Engineer: The target is a YdhG-like domain-containing protein: MAPANQVSIADIMTALDAQTAEQVQLLRDIIGSLDADLIEHVKWNAPSYVLDGEDRITMNLRNKEGVVKLVLHMGATRPEEKKGAPVLADDEGLVAWASDIRGLIAFADAHDIRAKEPALRRVLVGWLAIDHRAPGS

The starting nanobody, numbered sequentially along its chain, is: EVQLVESGGGLVQPGGSLTLSCAASGSSISDSLLAWYRQAPGKKRELVAGINSFLLKNYADSVKGRFTISRDNAKNSVYLQMNSLRAEDTAVYYCAVGDQEILSMEHWGQGTLVTVSS

Structure prediction before any mutation:
Amino acid sequence: MAPANQVSIADIMTALDAQTAEQVQLLRDIIGSLDADLIEHVKWNAPSYVLDGEDRITMNLRNKEGVVKLVLHMGATRPEEKKGAPVLADDEGLVAWASDIRGLIAFADAHDIRAKEPALRRVLVGWLAIDHRAPGS
Amino acid sequence: EVQLVESGGGLVQPGGSLTLSCAASGSSISDSLLAWYRQAPGKKRELVAGINSFLLKNYADSVKGRFTISRDNAKNSVYLQMNSLRAEDTAVYYCAVGDQEILSMEHWGQGTLVTVSS
């Protein structure tokens, strides 16, 4: 049975203003080039990226700051320690951590994305290398 | 501390409808991510539907076109209209409130049982 109201990535891109669309496309290009076997799909009316059955990166395109953000997360299988140290040892100062396995990366605009790209690639490669099913001990 | 109370569960035949309600107390949910999750016996809890403070909705593929989430901030409540119910929709349904910035669910209700059986 096909969902009657499924929104595609193309639909999302068409609905965005030009500046936001440019930022989202830059991030899609970066994430898609990581050679990490990610599956891109839609969550929360935004691109989201699945590795080994769990969403690991989800874009946040509507928020109080009015900027594009990446949410780094690991699904429900791995226990989350809100006061624990981040499991990613080197985030290059890019991530605002809310727990040991949940954080945000925010971008001011497309220029900021381009300026951060080398560090972002390293951070995302490291993030995706962490097994979301492993105990956090 | 927010408290969540679900209601509206019960026994219904396949093809039937139910409306679930969740009333929050202790704090306003107006700026919150609201969601319904379900857990069937022997399965992991799964997201059914979510709605944020901007009224952006998210549905599981298995319920799209059949279920509708809504919120009423004045009543501090969230609802799930379930139509065209199937046996596989049988589960305990949980209301949840979370942080829409980080997609994290912070508070859970006790659950309400929905049984779809002929």
């Amino acid at each position: 049975m096909a969902p009657a109201n499924q929104v595609s990535i193309a639909d999302i891109m068409t609905a965005l203003d030009a500046q936001t669309a440019e930022q989202v496309q830059l991030l899609r290009d970066i994430i898609g080039s990581l050679d990490a076997d990610l599956i891109e799909h839609v969550k929360w009316n935004a691109p989201s990226y699945v590795l080994d059955g769990e969403d690991r990166i989800t874009m946040n395109l509507r928020n109080k700051e009015g900027v594009v953000k990446l949410v780094l997360h690991m699904g429900a299988t791995r226990p989350e320690e809100k006061k624990g140290a981040p499991v990613l040892a080197d985030d290059e100062g890019l991530v605002a951590w809310a727990s040991d396995i949940r954080g945000l990366i925010a971008f001011a605009d497309a220029h900021d994305i381009r300026a951060k790209e080398p560090a972002l690639r390293r951070v995302l490669v490291g993030w995706l290398a962490i097994d979301h099913r492993a105990p956090g001990s | 501390e927010v408290q969540l109370v679900e209601s509206g569960g019960g026994l219904v035949q396949p093809g039937g409808s139910l409306t679930l309600s969740c009333a929050a107390s202790g704090s306003s949910i107006s700026d919150s991510l609201l969601a319904w999750y379900r857990q069937a016996p022997g399965k992991k809890r799964e997201l059914v539907a979510g709605i944020n403070s901007f009224l952006l909705k998210n549905y599981a593929d298995s319920v799209k076109g059949r279920f509708t989430i809504s919120r009423d901030n004045a009543k501090n409540s969230v609802y799930l209209q379930m139509n065209s119910l199937r046996a596989e929709d049988t589960a305990v349904y949980y209301c949840a409130v979370g942080d829409q910035e980080i997609l994290s669910m912070e508070h859970w209700g006790q659950g309400t049982l929905v049984t779809v059986s002929s």

Analyst: The structures here are modeled, so every effect on binding is a prediction rather than a measurement.

Engineer: The first mutant is L56V, in the binder's CDR2 loop, where the leucine rests against the target's W44 and N45. What happens?

Analyst: It is expected to help, and becomes the baseline. Valine keeps W44 and lets go of N45. Nearby, binder N58 gains a hydrogen bond to the backbone of W44, and binder F54 reaches target K64. The shorter side chain may let the loop settle closer.

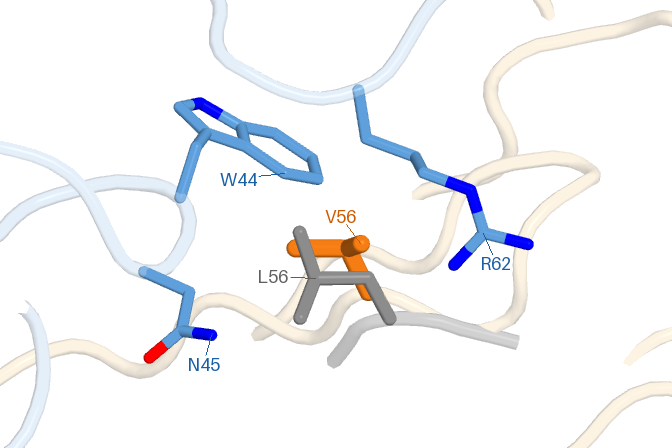
L56V beside target W44, N45 and R62, with the old side chain gray, the new one orange and the target's residues blue. In every panel, a dashed line is a polar contact in that particular model; the text counts only contacts that most of the models share.

Engineer: Binder N58 now both touches target W44 and hydrogen-bonds to its backbone. What does N58T do?

Analyst: Predicted binding is about the same, so the baseline keeps asparagine. Threonine makes both contacts too, which suggests that either small polar side chain can fill this role.

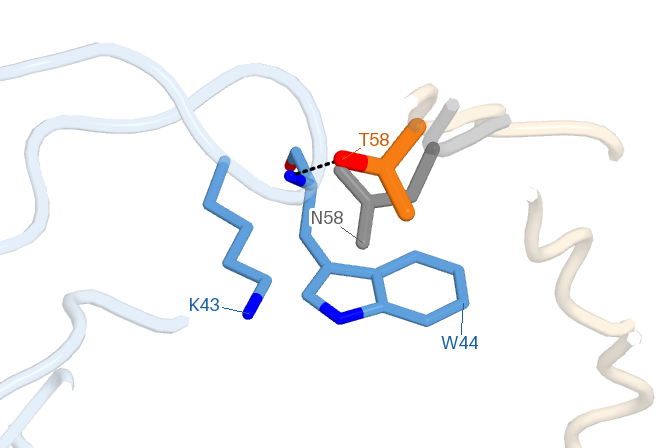
N58T beside target K43 and W44.

Engineer: Take N52T with E101D. In CDR2, N52 only grazes target W44, while E101 in CDR3 forms a salt bridge with target K69.

Analyst: Together they are expected to help, and both join the baseline. T52 sits against W44, and D101 keeps the salt bridge while adding a backbone hydrogen bond with target N60, despite lying near the target's negatively charged E65. Binder Q100 also bonds with N60, and binder V56 reaches target R62. A closer fit in either loop could be responsible, so neither mutation gets sole credit.

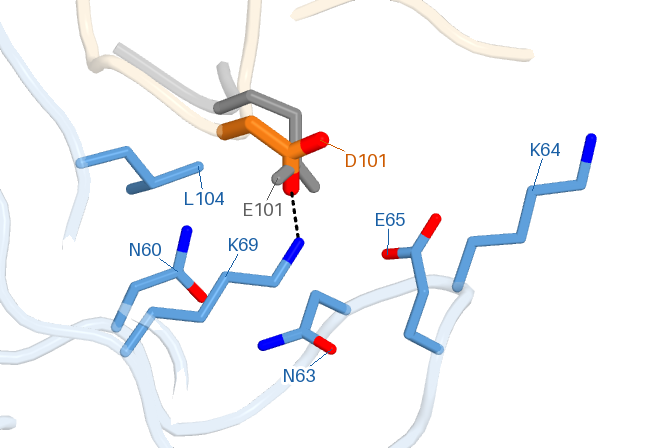
E101D among target residues including N60, E65 and K69.

Engineer: What about N58I with L103M? N58 holds target W44, and L103 in CDR3 lies against target W44, T58 and V71, with a backbone hydrogen bond to target R102.

Analyst: That pair is expected to hurt badly. I58 touches target K43 and W44 but loses its hydrogen bond. M103 meets target W44 and N60 while giving up T58, V71 and R102. The losses at either position could explain the drop.

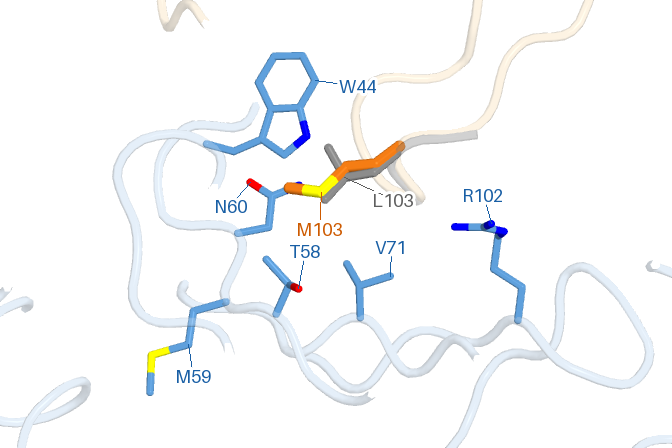
L103M with target W44, T58, M59, N60, V71 and R102.

Engineer: And L103V alone, replacing the leucine that spans target W44, T58 and V71?

Analyst: The mutation is expected to hurt. Valine retains W44 and the backbone bond to target R102, but no longer reaches T58 or V71. It is probably too short to cover this part of the target's strands.

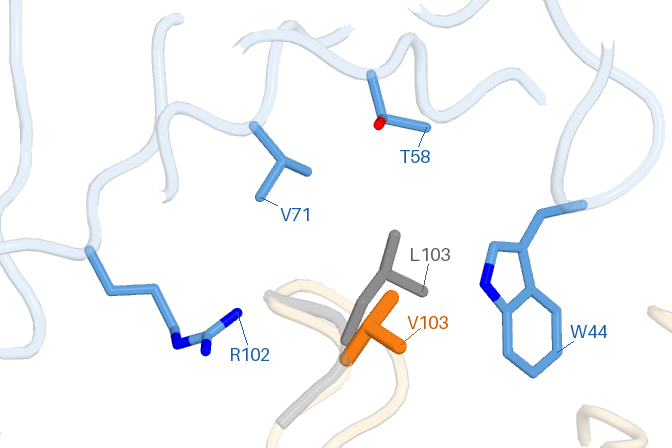
L103V facing target W44, T58, V71 and R102.

Engineer: Binder T52 sits against target W44. How does T52A fare?

Analyst: It is expected to hurt a great deal. Alanine hardly reaches W44, and new contacts elsewhere, binder K64 with target N5 and a salt bridge from binder E106 to target K82, do not compensate. Threonine's extra bulk seems to support the tryptophan.

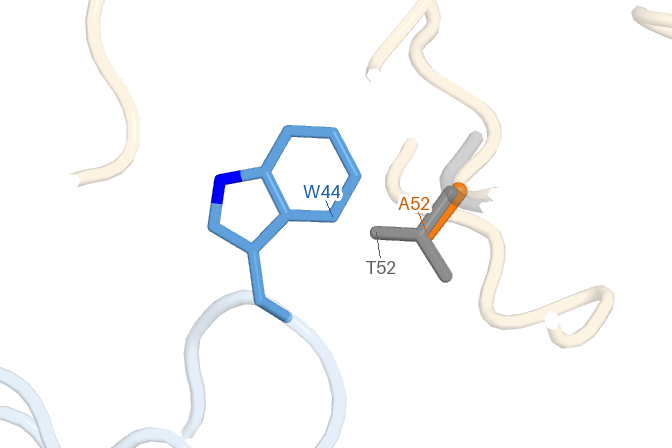
T52A next to target W44.

Engineer: V56Y changes the binder valine that touches target W44 and R62. What is the prediction?

Analyst: Tyrosine is expected to hurt severely. It contacts target N45 and hydrogen-bonds to R62, but leaves W44. Binder N58 loses its bond to W44, and binder F54 loses target K64. Those two contacts appeared when leucine became valine, so a large residue here probably pushes the loop out of place.

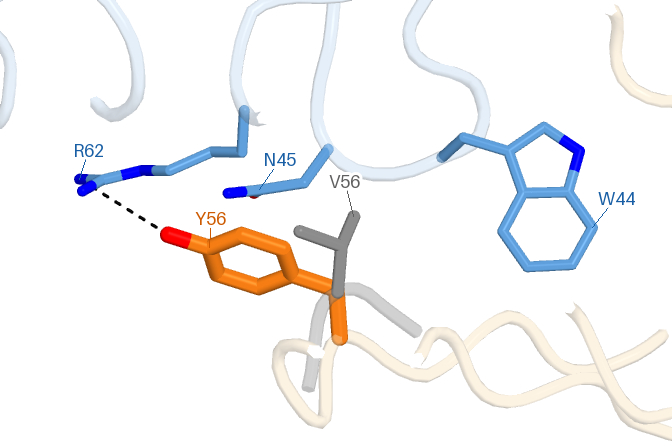
V56Y with target W44, N45 and R62.

Engineer: G50 in CDR2 has only a glancing contact with target W44. What comes of G50L?

Analyst: This one is expected to hurt greatly. No reliable binding arrangement emerges, so there are no new contacts to interpret. Glycine has no side chain, and it may leave room that W44 needs.

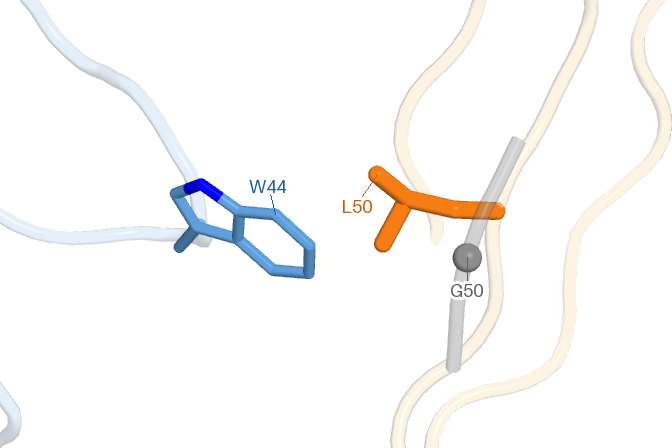
G50L near target W44.

Engineer: Suppose G50Y comes with K57M. Binder G50 skims target W44, and binder K57 skims W44 and N45.

Analyst: The combination is expected to hurt heavily. Y50 meets W44 and hydrogen-bonds to the backbone of N45, while M57 has no stable partner. Binder D31 and M105 gain contacts too, but T52 and V56 come away from W44, and N58 loses its hydrogen bond. Tyrosine may disrupt the existing fit around the tryptophan, although its effect cannot be separated from that of K57M.

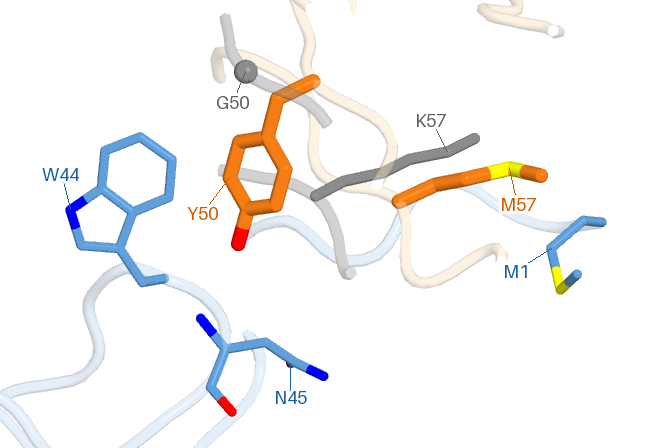
G50Y and K57M with target M1, W44 and N45.

Engineer: Binder I51 scarcely meets target W44. Does I51V matter?

Analyst: It is expected to make little difference, and isoleucine stays. Valine is just as marginal to the interface, which probably explains why losing a methyl group is tolerated.

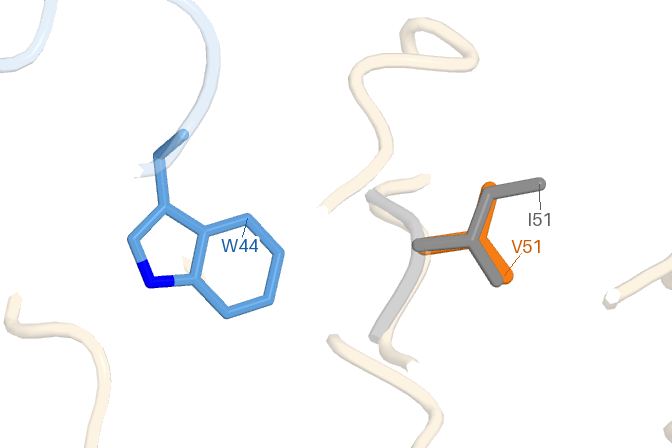
I51V near target W44.

Engineer: How about L33I with I51L? L33 in CDR1 leans on target W44, which I51 only brushes.

Analyst: These mutations are expected to hurt sharply. I33 still touches W44 and L51 remains peripheral, so the contacts do not explain the result. Altered branching might disturb the local shape at either position.

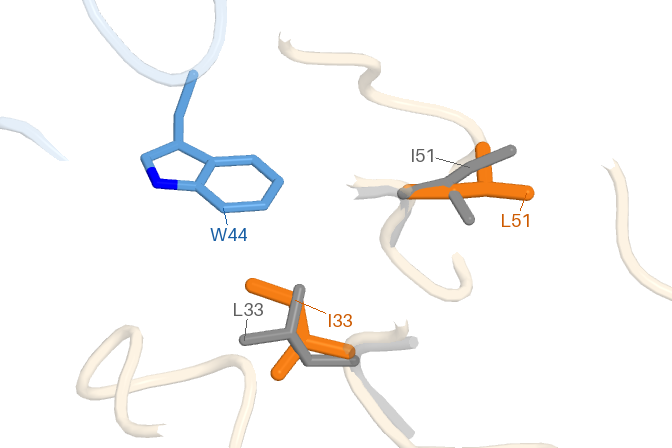
L33I and I51L with target W44.

Engineer: F54 in CDR2 lies along target R62, N63 and K64. What follows from F54H?

Analyst: Histidine is expected to hurt. It keeps R62 and N63 but loses K64. Arginine and lysine have long hydrocarbon stems beneath their charges, and the larger, less polar phenyl ring may cover that surface better.

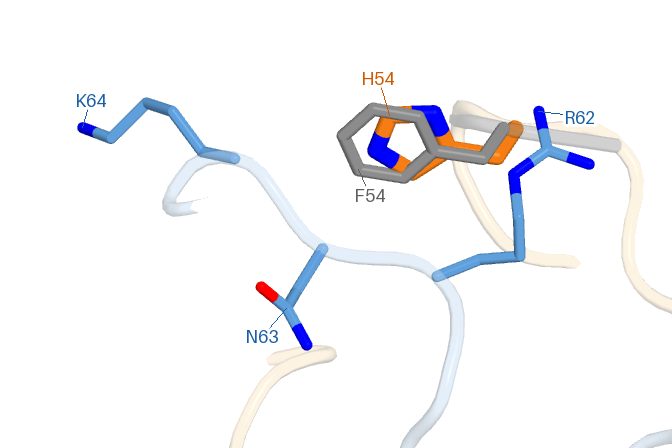
F54H alongside target R62, N63 and K64.

Engineer: Back at binder G50, on the fringe of target W44, what does G50E give?

Analyst: It is expected to hurt badly, and the complex has no dependable modeled arrangement. As with leucine and tyrosine here, crowding is plausible, perhaps with the added cost of burying a charge.

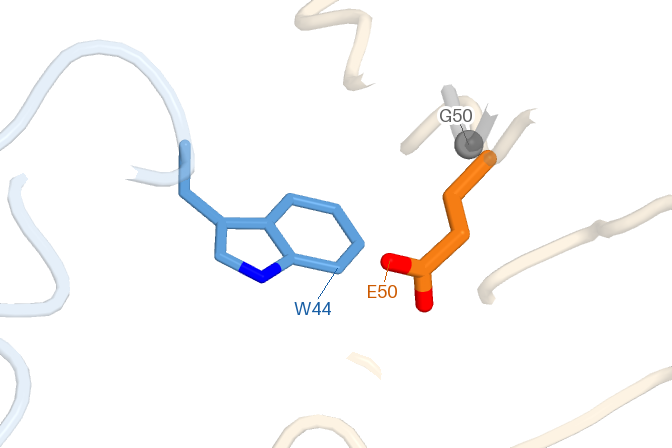
G50E near target W44.

Engineer: N58G replaces the binder asparagine that touches target W44 and bonds to its backbone. Where does that land?

Analyst: Glycine is expected to hurt a lot. The hydrogen bond disappears and little contact with W44 remains at this position. Binder L47 picks up W44 and binder K44 meets target T77, but these apparently cannot replace what asparagine provides.

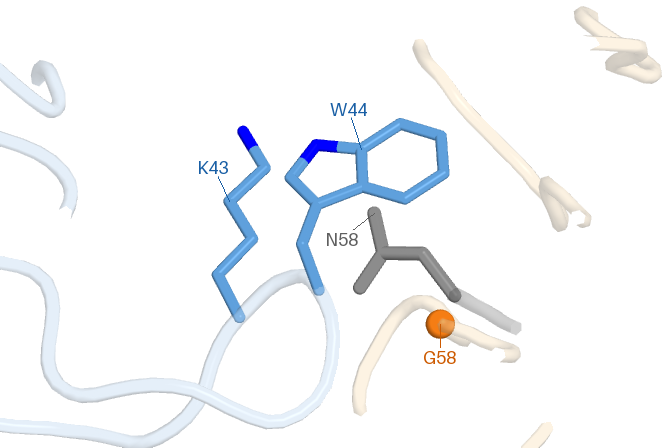
N58G beside target K43 and W44.

Engineer: Consider L33N on its own, at the binder leucine resting on target W44.

Analyst: The change is expected to hurt severely. Asparagine still touches W44, so contact alone is not the explanation. A polar amide is probably a poorer partner for the indole ring than leucine's hydrocarbon.

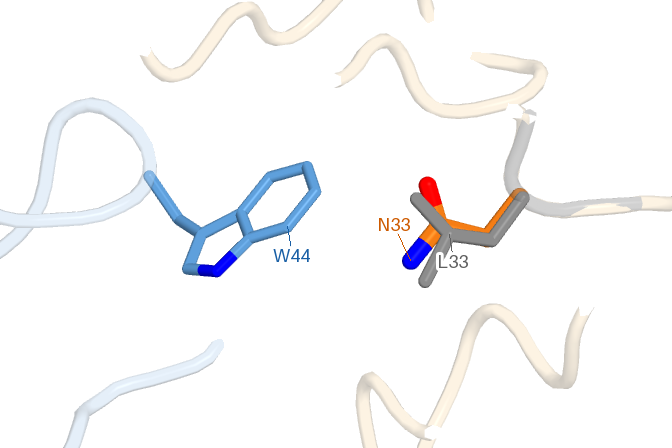
L33N next to target W44.

Engineer: What of L33K with D101N? L33 touches target W44, while D101 pairs with target K69, bonds with N60 and lies near E65.

Analyst: This mutant is expected to hurt greatly, and its placement is too uncertain to assign contacts. Lysine puts a charge at an apparently hydrophobic site, and asparagine removes the charge that pairs with K69. Either or both could be responsible.

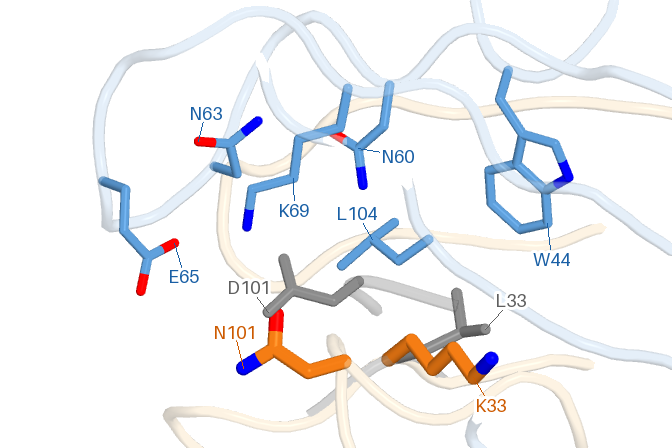
D101N and L33K laid onto the baseline's pose, with target W44, N60, N63, E65, K69 and L104.

Engineer: N58F puts a ring where the binder's asparagine contacts target W44 and its backbone. How does it compare?

Analyst: Phenylalanine is expected to hurt heavily. It lies against target K43 and W44, but its side chain cannot make the hydrogen bond. Of the replacements here, only threonine keeps that bond and only threonine matches the baseline, suggesting that the bond matters more than added bulk.

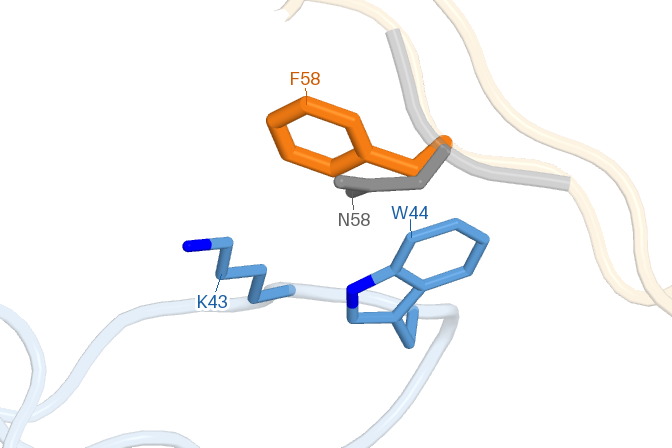
N58F beside target K43 and W44.

Engineer: And L103F? The binder's leucine touches target W44, T58 and V71, with a backbone bond to R102.

Analyst: It is expected to help, and becomes the baseline. F103 keeps W44, T58 and V71 and adds target N60, although its bond to R102 goes and binder I102 loses target A98. The ring probably fills this space more completely, whereas valine and methionine both miss T58 and V71.

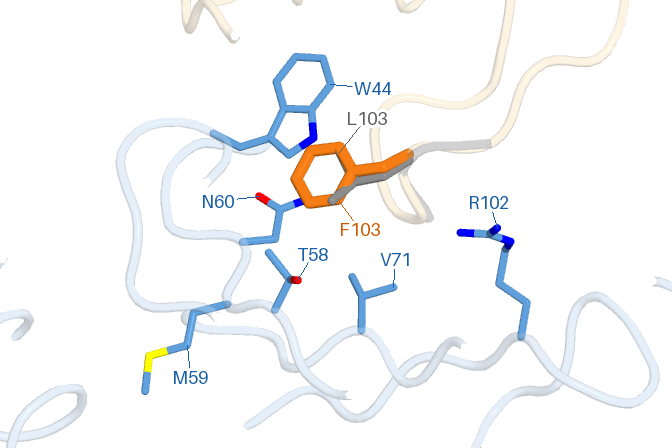
L103F among target W44, T58, M59, N60, V71 and R102.

Engineer: Which design comes out best overall?

Analyst: The one carrying N52T, L56V, E101D and L103F, which together are expected to help greatly compared with the start. Its interface is modeled with confidence, and its sequence is: EVQLVESGGGLVQPGGSLTLSCAASGSSISDSLLAWYRQAPGKKRELVAGITSFLVKNYADSVKGRFTISRDNAKNSVYLQMNSLRAEDTAVYYCAVGDQDIFSMEHWGQGTLVTVSS

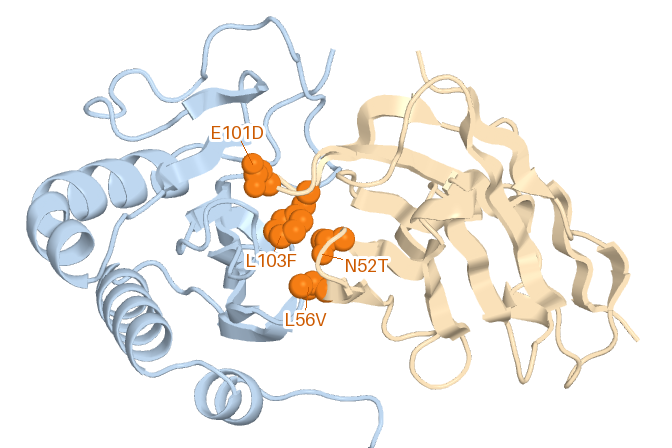
The whole final complex, with the target pale blue, the binder pale orange and the side chains that differ from the start as orange spheres.

Engineer: What does this target want from a binder?

Analyst: The predictions favor a close fit around target W44, supplied by binder L33, T52, V56, N58 and F103. That means leucine at 33, compact branched residues at 52 and 56, and asparagine or threonine at 58 to bond with the tryptophan's backbone. Position 103 favors a large hydrophobic side chain that also reaches target T58 and V71, with phenylalanine the best of those tried.

Around that center, the favored design lays F54 along the target's R62 to K64 loop, pairs D101 with target K69, and sets I102 against target R102 and L104. Backbone hydrogen bonds link binder Q100 and D101 to target N60.

The predictions argue against replacing the binder's G50, putting polar residues at 33 or 54, trimming 52 to alanine or 103 to valine, and placing bulky rings at 56 or 58. Extra contacts elsewhere are not expected to make up for a disturbed fit around target W44.